# Recognition of a conjugal transfer protein by a nanobody

The target, a conjugal transfer protein: MNTKIRSRTSFPRVLEENLYQAYQEGKRSVDFLLLFPVSEQERDQIILQVKSYSVVLDAKWRFGTVLFTAYIRH

The starting nanobody, numbered sequentially along its chain: EVQLVESGGGLVQAGGSLRLSCAASGFTISDDLVYWYRQAPGKEREWVAAIDGEGDTAYADSVKGRFTISRDNSKNTVYLQMNSLKPEDTAVYYCNVIHVSASDRVTSYWGQGTQVTVSS

Folding the sequences together gives this model.
Amino acid sequence: MNTKIRSRTSFPRVLEENLYQAYQEGKRSVDFLLLFPVSEQERDQIILQVKSYSVVLDAKWRFGTVLFTAYIRH
Amino acid sequence: EVQLVESGGGLVQAGGSLRLSCAASGFTISDDLVYWYRQAPGKEREWVAAIDGEGDTAYADSVKGRFTISRDNSKNTVYLQMNSLKPEDTAVYYCNVIHVSASDRVTSYWGQGTQVTVSS
């Protein structure tokens, strides 16, 4: 099940909460679906932001600008 | 043949309502993320609302509480209910379907648009 993010305003909180929850639950990865569209510049900024979390090993976009996967450190 | 056709646009007074439809043919959109966009004369196209295959929704701040996106998968159609319309909602409204094939190929489909004009 994808974690859904509905707005730019809620993005940082929803991202952080679900990254740390996935870490605590021992998950290898978390998928995030953005329900709002993003530009190429925003896509790059989002990946950098996601990778800035210590629990994140890597992050990649999966389907253009709609879904990204954060890979969790074990 | 793949087609997206928007309909339901028209002229309405401020405070009025319209329901837009986006009907797909030639492919099934029941699992797809669908957006509504709008473009006013002289302005860039602006995102309005989204609905995903599970029925979860999101809205631009400028329309939140006034517009409702929905889907009827039995009719392969997505709707935009627009209430409390304002002159600044005047635009051509487009639907955009993000279709992911069984082989994970992503295709973006656009309709031709439907005009909404809100008079003061």

All structures and effects on binding described here were inferred by computation, not observed in experiments.

## CDR2 and the target's Lys4 and Arg6

The first variant carried Ala58His in the binder's CDR2 loop, where alanine had rested against the target's Arg6 and Leu35. It ranked lower than the starting design. The nanobody adopted a different pose, with His58 against target Pro37, possibly because the original arrangement had too little room for an imidazole ring.

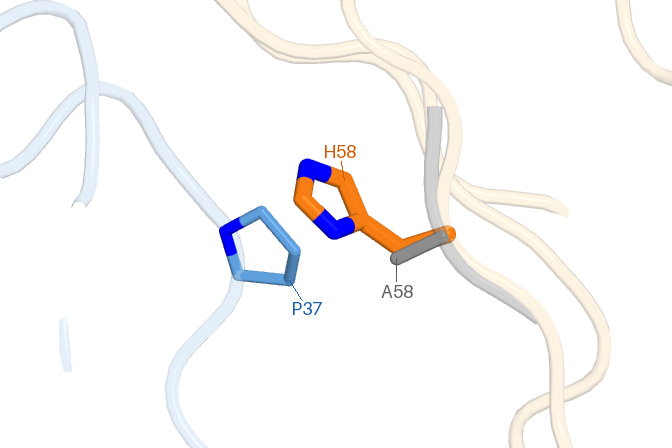
Ala58His near target Pro37, with the old binder laid onto the new pose, the old side chain in gray, the new one in orange and the target's residues in blue. Only one of the repeated predictions is pictured each time, with dashes for its possible hydrogen bonds; the text counts only contacts that most of the models share.

Asp56Asn replaced a CDR2 aspartate that lay against the target's Lys4 and Arg6 and formed salt bridges with both. The result was a predicted loss. Again the pose changed, bringing Asn56 to target Pro37. Asparagine has nearly the shape of aspartate but no charge, which suggests that the charge helped hold the loop in place.

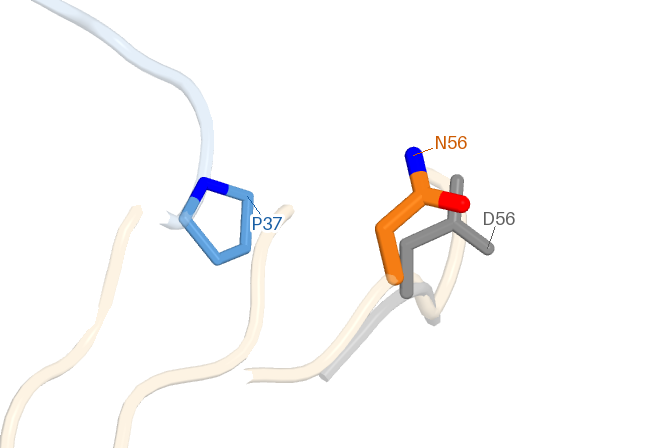
Asp56Asn near target Pro37, with the old binder laid onto the new pose.

Nearby, Glu54Gly removed a side chain that also formed a salt bridge with target Lys4. The modelled interface deteriorated sharply, and the nanobody could no longer be placed with confidence. The missing charge may have been responsible, along with the flexibility that glycine brings to a loop.

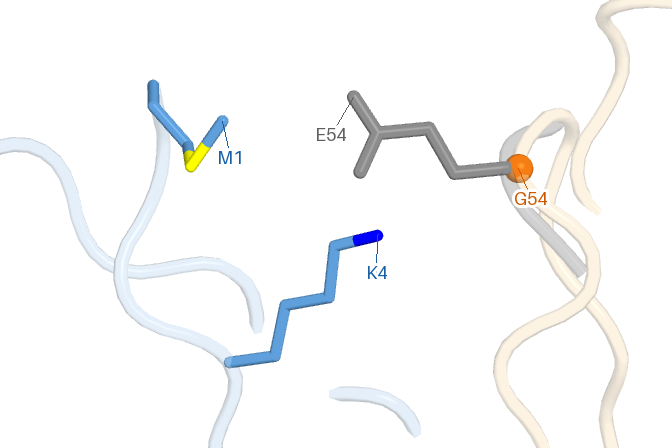
Glu54Gly with the target's Met1 and Lys4.

The next variant combined Tyr35Arg in CDR1 with Asp52Phe in CDR2. The tyrosine had touched target Pro37, while the aspartate had paired with target Lys4 and leaned on Leu35. This variant ranked far worse and gave no reliable pose. Exchanging a salt bridge for a bulky ring was a plausible cause, but the two effects could not be separated.

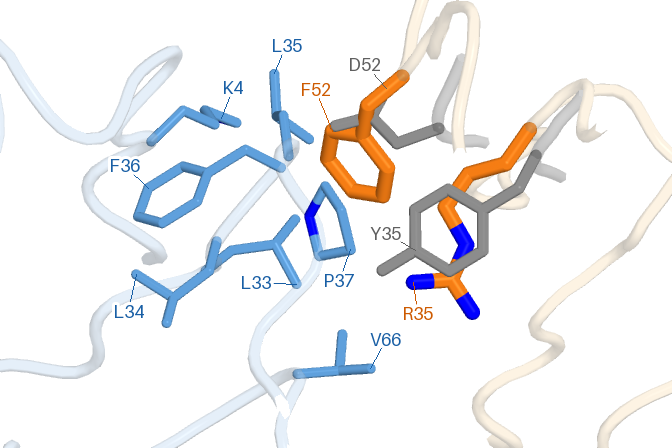
Asp52Phe and Tyr35Arg with the target's Lys4, Leu33 to Pro37, and Val66.

Asp56Tyr and Ala58Pro together changed the acid that bridged the target's Lys4 and Arg6 and the alanine beside its Arg6 and Leu35. A large predicted loss followed, leaving the binding geometry uncertain. Tyrosine lacks the negative charge and proline restricts the backbone, so either could have unsettled CDR2.

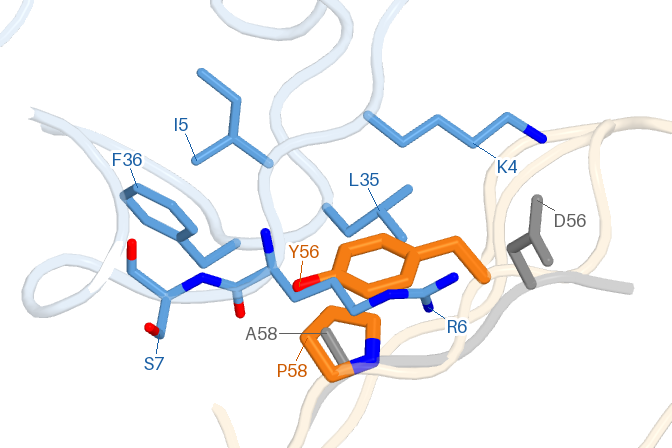
Asp56Tyr and Ala58Pro laid onto the earlier design's pose, near the target's Lys4 to Ser7, Leu35 and Phe36.

Asp52Pro, at the contact with the target's Lys4 and Leu35, came with Asp104Glu in CDR3, where aspartate had rested on target Phe63. The pair ranked lower, so the starting design remained the current lead. No dependable pose emerged. Proline was the more drastic change and removed a salt bridge, although the longer acid at 104 may have contributed.

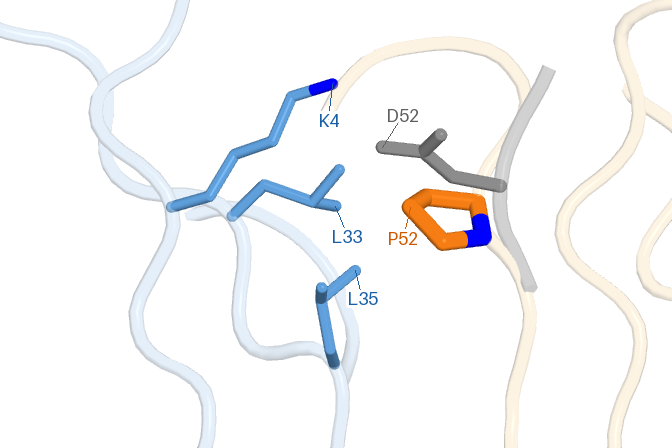
Asp52Pro laid onto the earlier design's pose, beside the target's Lys4, Leu33 and Leu35.

## CDR3 and the target's Phe63

Val100Arg and Val106Ala replaced two CDR3 valines that both lay against target Phe63. The modelled interface improved, and this variant became the current lead. Both new residues still met the ring, and binder Asp104 gained a salt bridge to target Arg62. Arginine can lay its long side chain along an aromatic face, and the smaller alanine may have let the loop settle differently, but neither could be credited alone.

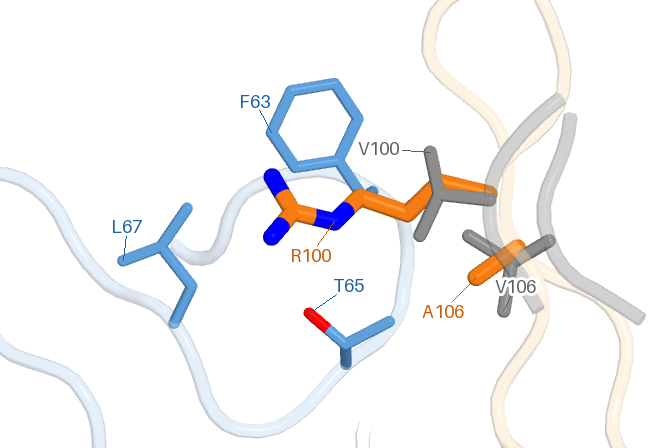
Val100Arg and Val106Ala with the target's Phe63, Thr65 and Leu67.

On that background, Arg100Lys altered the residue against target Phe63, and Arg105His altered one that only grazed it. The ranking was essentially unchanged, and the current lead was kept. Lys100 maintained the contact while His105 stayed peripheral, suggesting that another long, positively charged side chain could serve at 100.

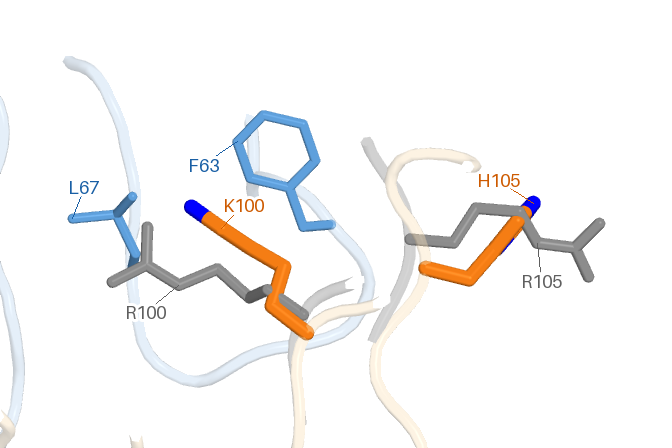
Arg100Lys and Arg105His with the target's Phe63 and Leu67.

Asp104Gly removed the salt bridge partner of target Arg62, while Ser108Tyr enlarged a CDR3 residue that had no consistent target contact. The combination ranked higher, and both substitutions were carried forward. Gly104 only brushed target Phe63, and Tyr108 made marginal contact with target Gly64 and Thr65, but binder Ile98 now pressed against Phe63. Better packing of the loop may have outweighed the lost salt bridge, though which substitution mattered was unresolved.

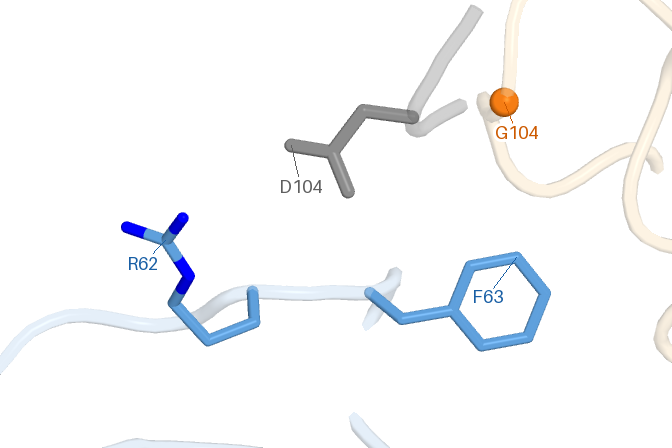
Asp104Gly with the target's Arg62 and Phe63.

Arg100Val and Ala106Val then restored the two valines in place of residues resting on target Phe63. The variant ranked far below the current lead. Val106 touched the target's Phe63 and Gly64, but Val100 merely skimmed Thr65, and binder Ile98 lost its contact with Phe63. A new contact between binder Asp52 and target Leu33 did not compensate. The value of Arg100 with Ala106 therefore seemed to extend beyond the Asp104 salt bridge, which was already gone.

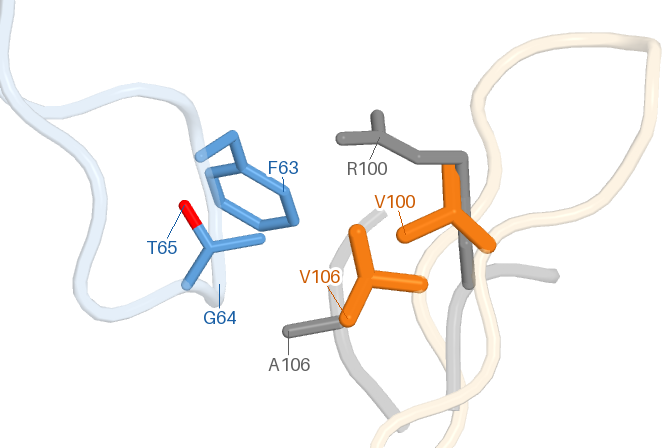
Arg100Val and Ala106Val with the target's Phe63, Gly64 and Thr65.

## The acidic CDR2 loop and the other CDRs

Asp56Trp and Ile98Trp placed tryptophans in two loops. Asp56 had paired with the target's Lys4 and Arg6, and Ile98 had touched its Phe63 and Val66. The predicted loss was large, with no trustworthy placement of the nanobody. This agreed with the earlier removals of charge at 56, although crowding at 98 could also have played a part.

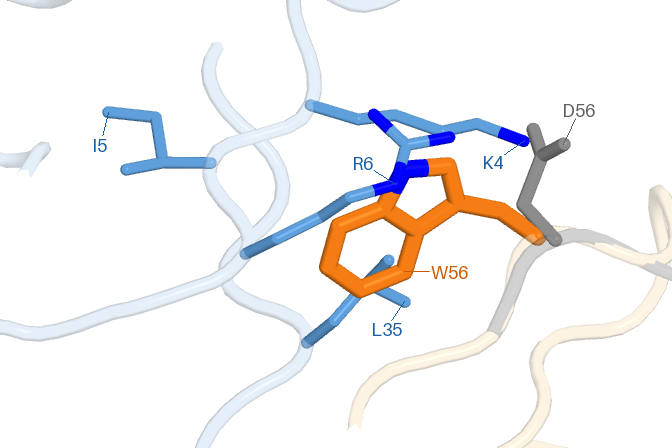
Asp56Trp laid onto the earlier design's pose, near the target's Lys4, Ile5, Arg6 and Leu35.

Asp56Asn was next paired with Arg100Val, changing both the salt bridges to the target's Lys4 and Arg6 and a contact with its Phe63. Together they were expected to hurt considerably. The pose was too uncertain to assign contacts, perhaps because two separate anchoring points had been disturbed at once.

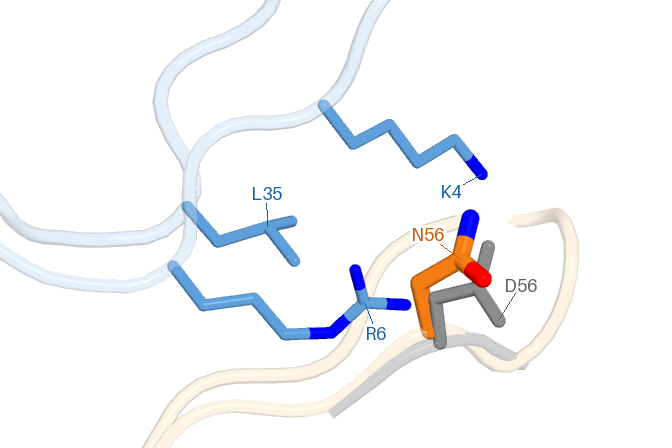
Asp56Asn laid onto the earlier design's pose, near the target's Lys4, Arg6 and Leu35.

Ser30Lys changed a CDR1 residue with no persistent target contact, and Glu54Asp shortened an acid paired with target Lys4. The variant ranked about level with the current lead and was not adopted. Lys30 found no stable partner, while Asp54 kept the salt bridge. Set beside Glu54Gly, this suggested that charge mattered more than exact length at 54.

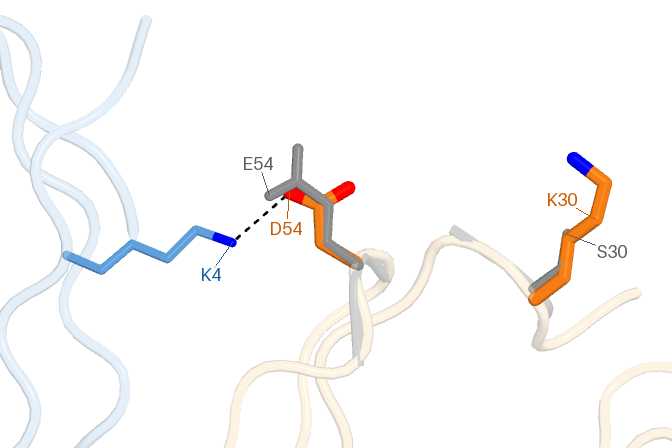
Glu54Asp and Ser30Lys with target Lys4.

## Around the target's Leu33 to Pro37 segment

Tyr35Arg was then made alone, replacing a ring that in the current lead lay against the target's Phe36 and Pro37. It brought a predicted gain and was carried forward. Arg35 kept the Pro37 contact and formed hydrogen bonds to the backbone of target Leu34, Leu35 and Phe36, while binder Ala50 came against Leu35. A guanidinium group can donate to several carbonyl oxygens at once, which probably explained the gain. Asp52Phe thus became the likelier cause of the earlier joint loss, although the background had also changed.

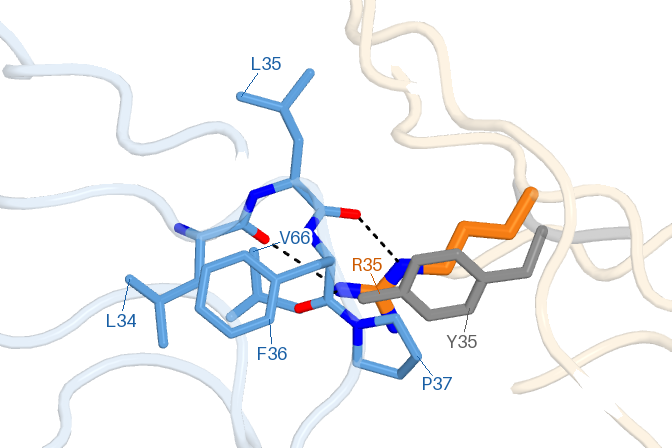
Tyr35Arg with the target's Leu34 to Pro37, and Val66.

Arg35Tyr and Arg100Val reverted two arginines, one bonded to that stretch of backbone and the other lying on target Phe63. The modelled interface deteriorated greatly. Tyr35 retained only the contact with target Pro37, and Val100 scarcely reached Thr65. Binder Ala50 also left target Leu35, and binder Ile98 and Ala106 left Phe63, suggesting that the arginines had supported the packing around them.

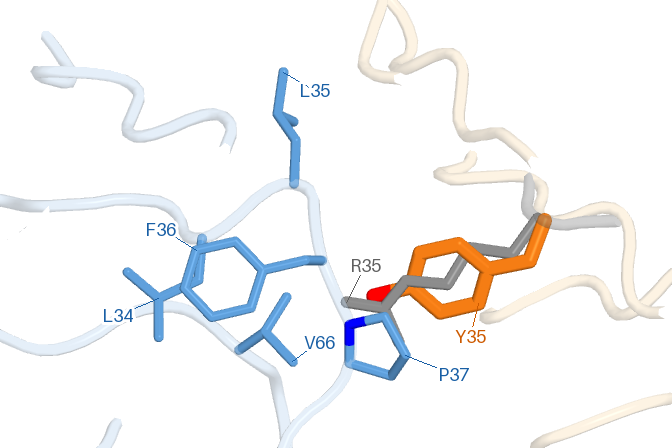
Arg35Tyr with the target's Leu34 to Pro37, and Val66.

Arg100Val by itself isolated the change at the target Phe63 contact. It ranked worse, though by less than the double reversion. Val100 still touched the ring, but binder Ile98 no longer did; binder Leu33 also lost target Val66, while binder Asp52 picked up target Leu33. Arginine at 100 thus appeared to help in its own right, possibly by keeping neighbouring side chains seated.

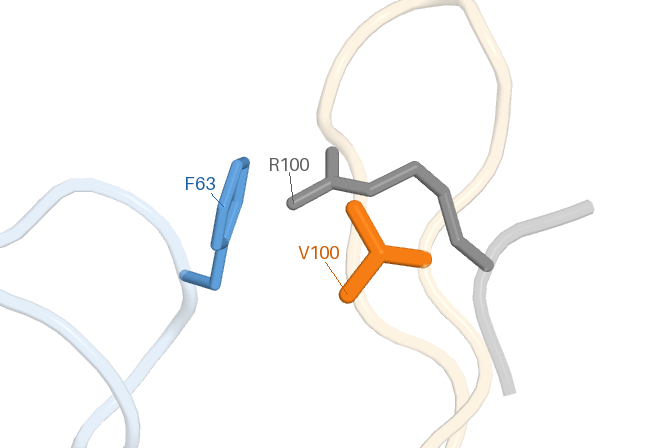
Arg100Val with target Phe63.

The binder substitutions Leu33Tyr and Thr57Ala changed a CDR1 leucine resting on target Val66 and a CDR2 threonine joined to target Arg6 by a backbone hydrogen bond. The outcome was a large predicted loss. Ala57 kept that bond, and Tyr33 reached the target's Leu33, Phe63 and Val66, but binder Arg35 lost its hydrogen bonds to the target backbone. The larger ring may have gained its contacts at the expense of Arg35, although an effect of Thr57Ala was not excluded.

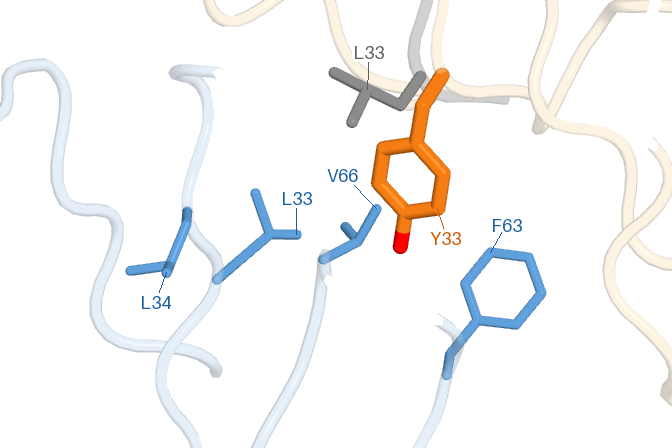
Binder Leu33Tyr with the target's Leu33, Leu34, Phe63 and Val66.

Asp52Ser replaced the acid that paired with target Lys4 and touched Leu35, while Tyr108Lys replaced a ring at the fringe of target Gly64 and Thr65. This variant ranked far lower. Ser52 made only glancing contact with the target's Lys4, Leu33 and Leu35, and Lys108 had no lasting partner. The missing salt bridge was the likelier cause, though position 52 was never changed alone.

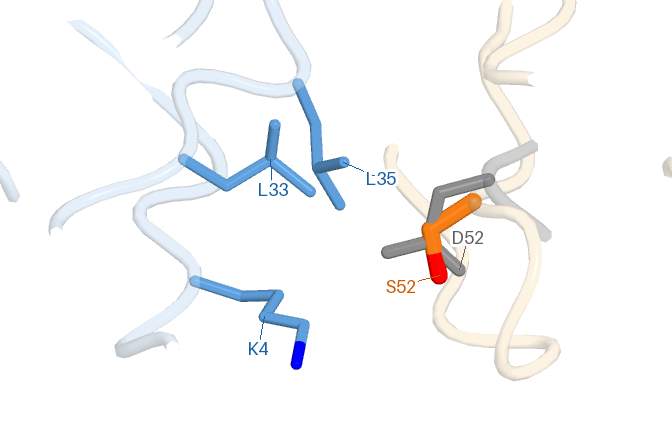
Asp52Ser with the target's Lys4, Leu33 and Leu35.

## The interface as a whole

The best design carried Tyr35Arg, Val100Arg, Asp104Gly, Val106Ala and Ser108Tyr. It ranked far higher than the starting nanobody, and its interface was predicted with confidence.

Its sequence: EVQLVESGGGLVQAGGSLRLSCAASGFTISDDLVRWYRQAPGKEREWVAAIDGEGDTAYADSVKGRFTISRDNSKNTVYLQMNSLKPEDTAVYYCNVIHRSASGRATYYWGQGTQVTVSS

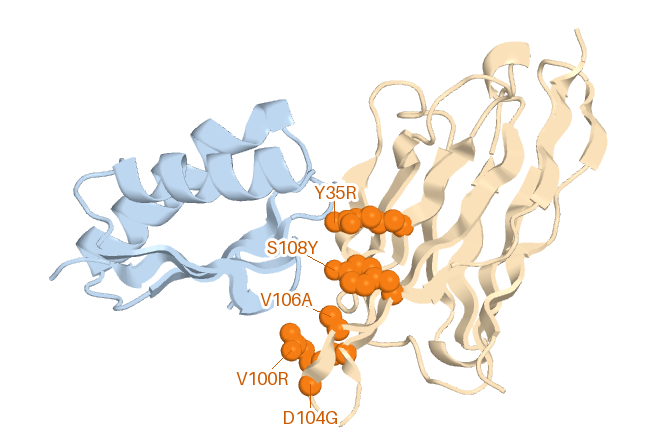
The whole final complex, with the target in pale blue, the binder in pale orange and the side chains that differ from the start as orange spheres.

The predictions favored an acidic CDR2 facing the target's Lys4 and Arg6, with aspartate at binder positions 52 and 56 and either acid at 54. Every variant that removed one of these charges ranked lower. Beside them, a small alanine suited position 58.

Along the target's Leu34 to Pro37, they favored arginine at binder position 35 to donate hydrogen bonds to the backbone. The binder's framework residues Tyr37 and Trp47, which were never varied, packed against target Pro37. Around target Phe63, the preferred binder had a long, positively charged residue at 100, with Ile98 and Ala106 also against the ring. Gly104 and Tyr108 were favored as a pair despite making little direct contact.

The changes to avoid, according to the predictions, were loss of a CDR2 acid, histidine at 58 and valine at 100. Proline in CDR2 and large aromatic residues at 33 or 98 were also suspect, though they were tested only alongside other substitutions.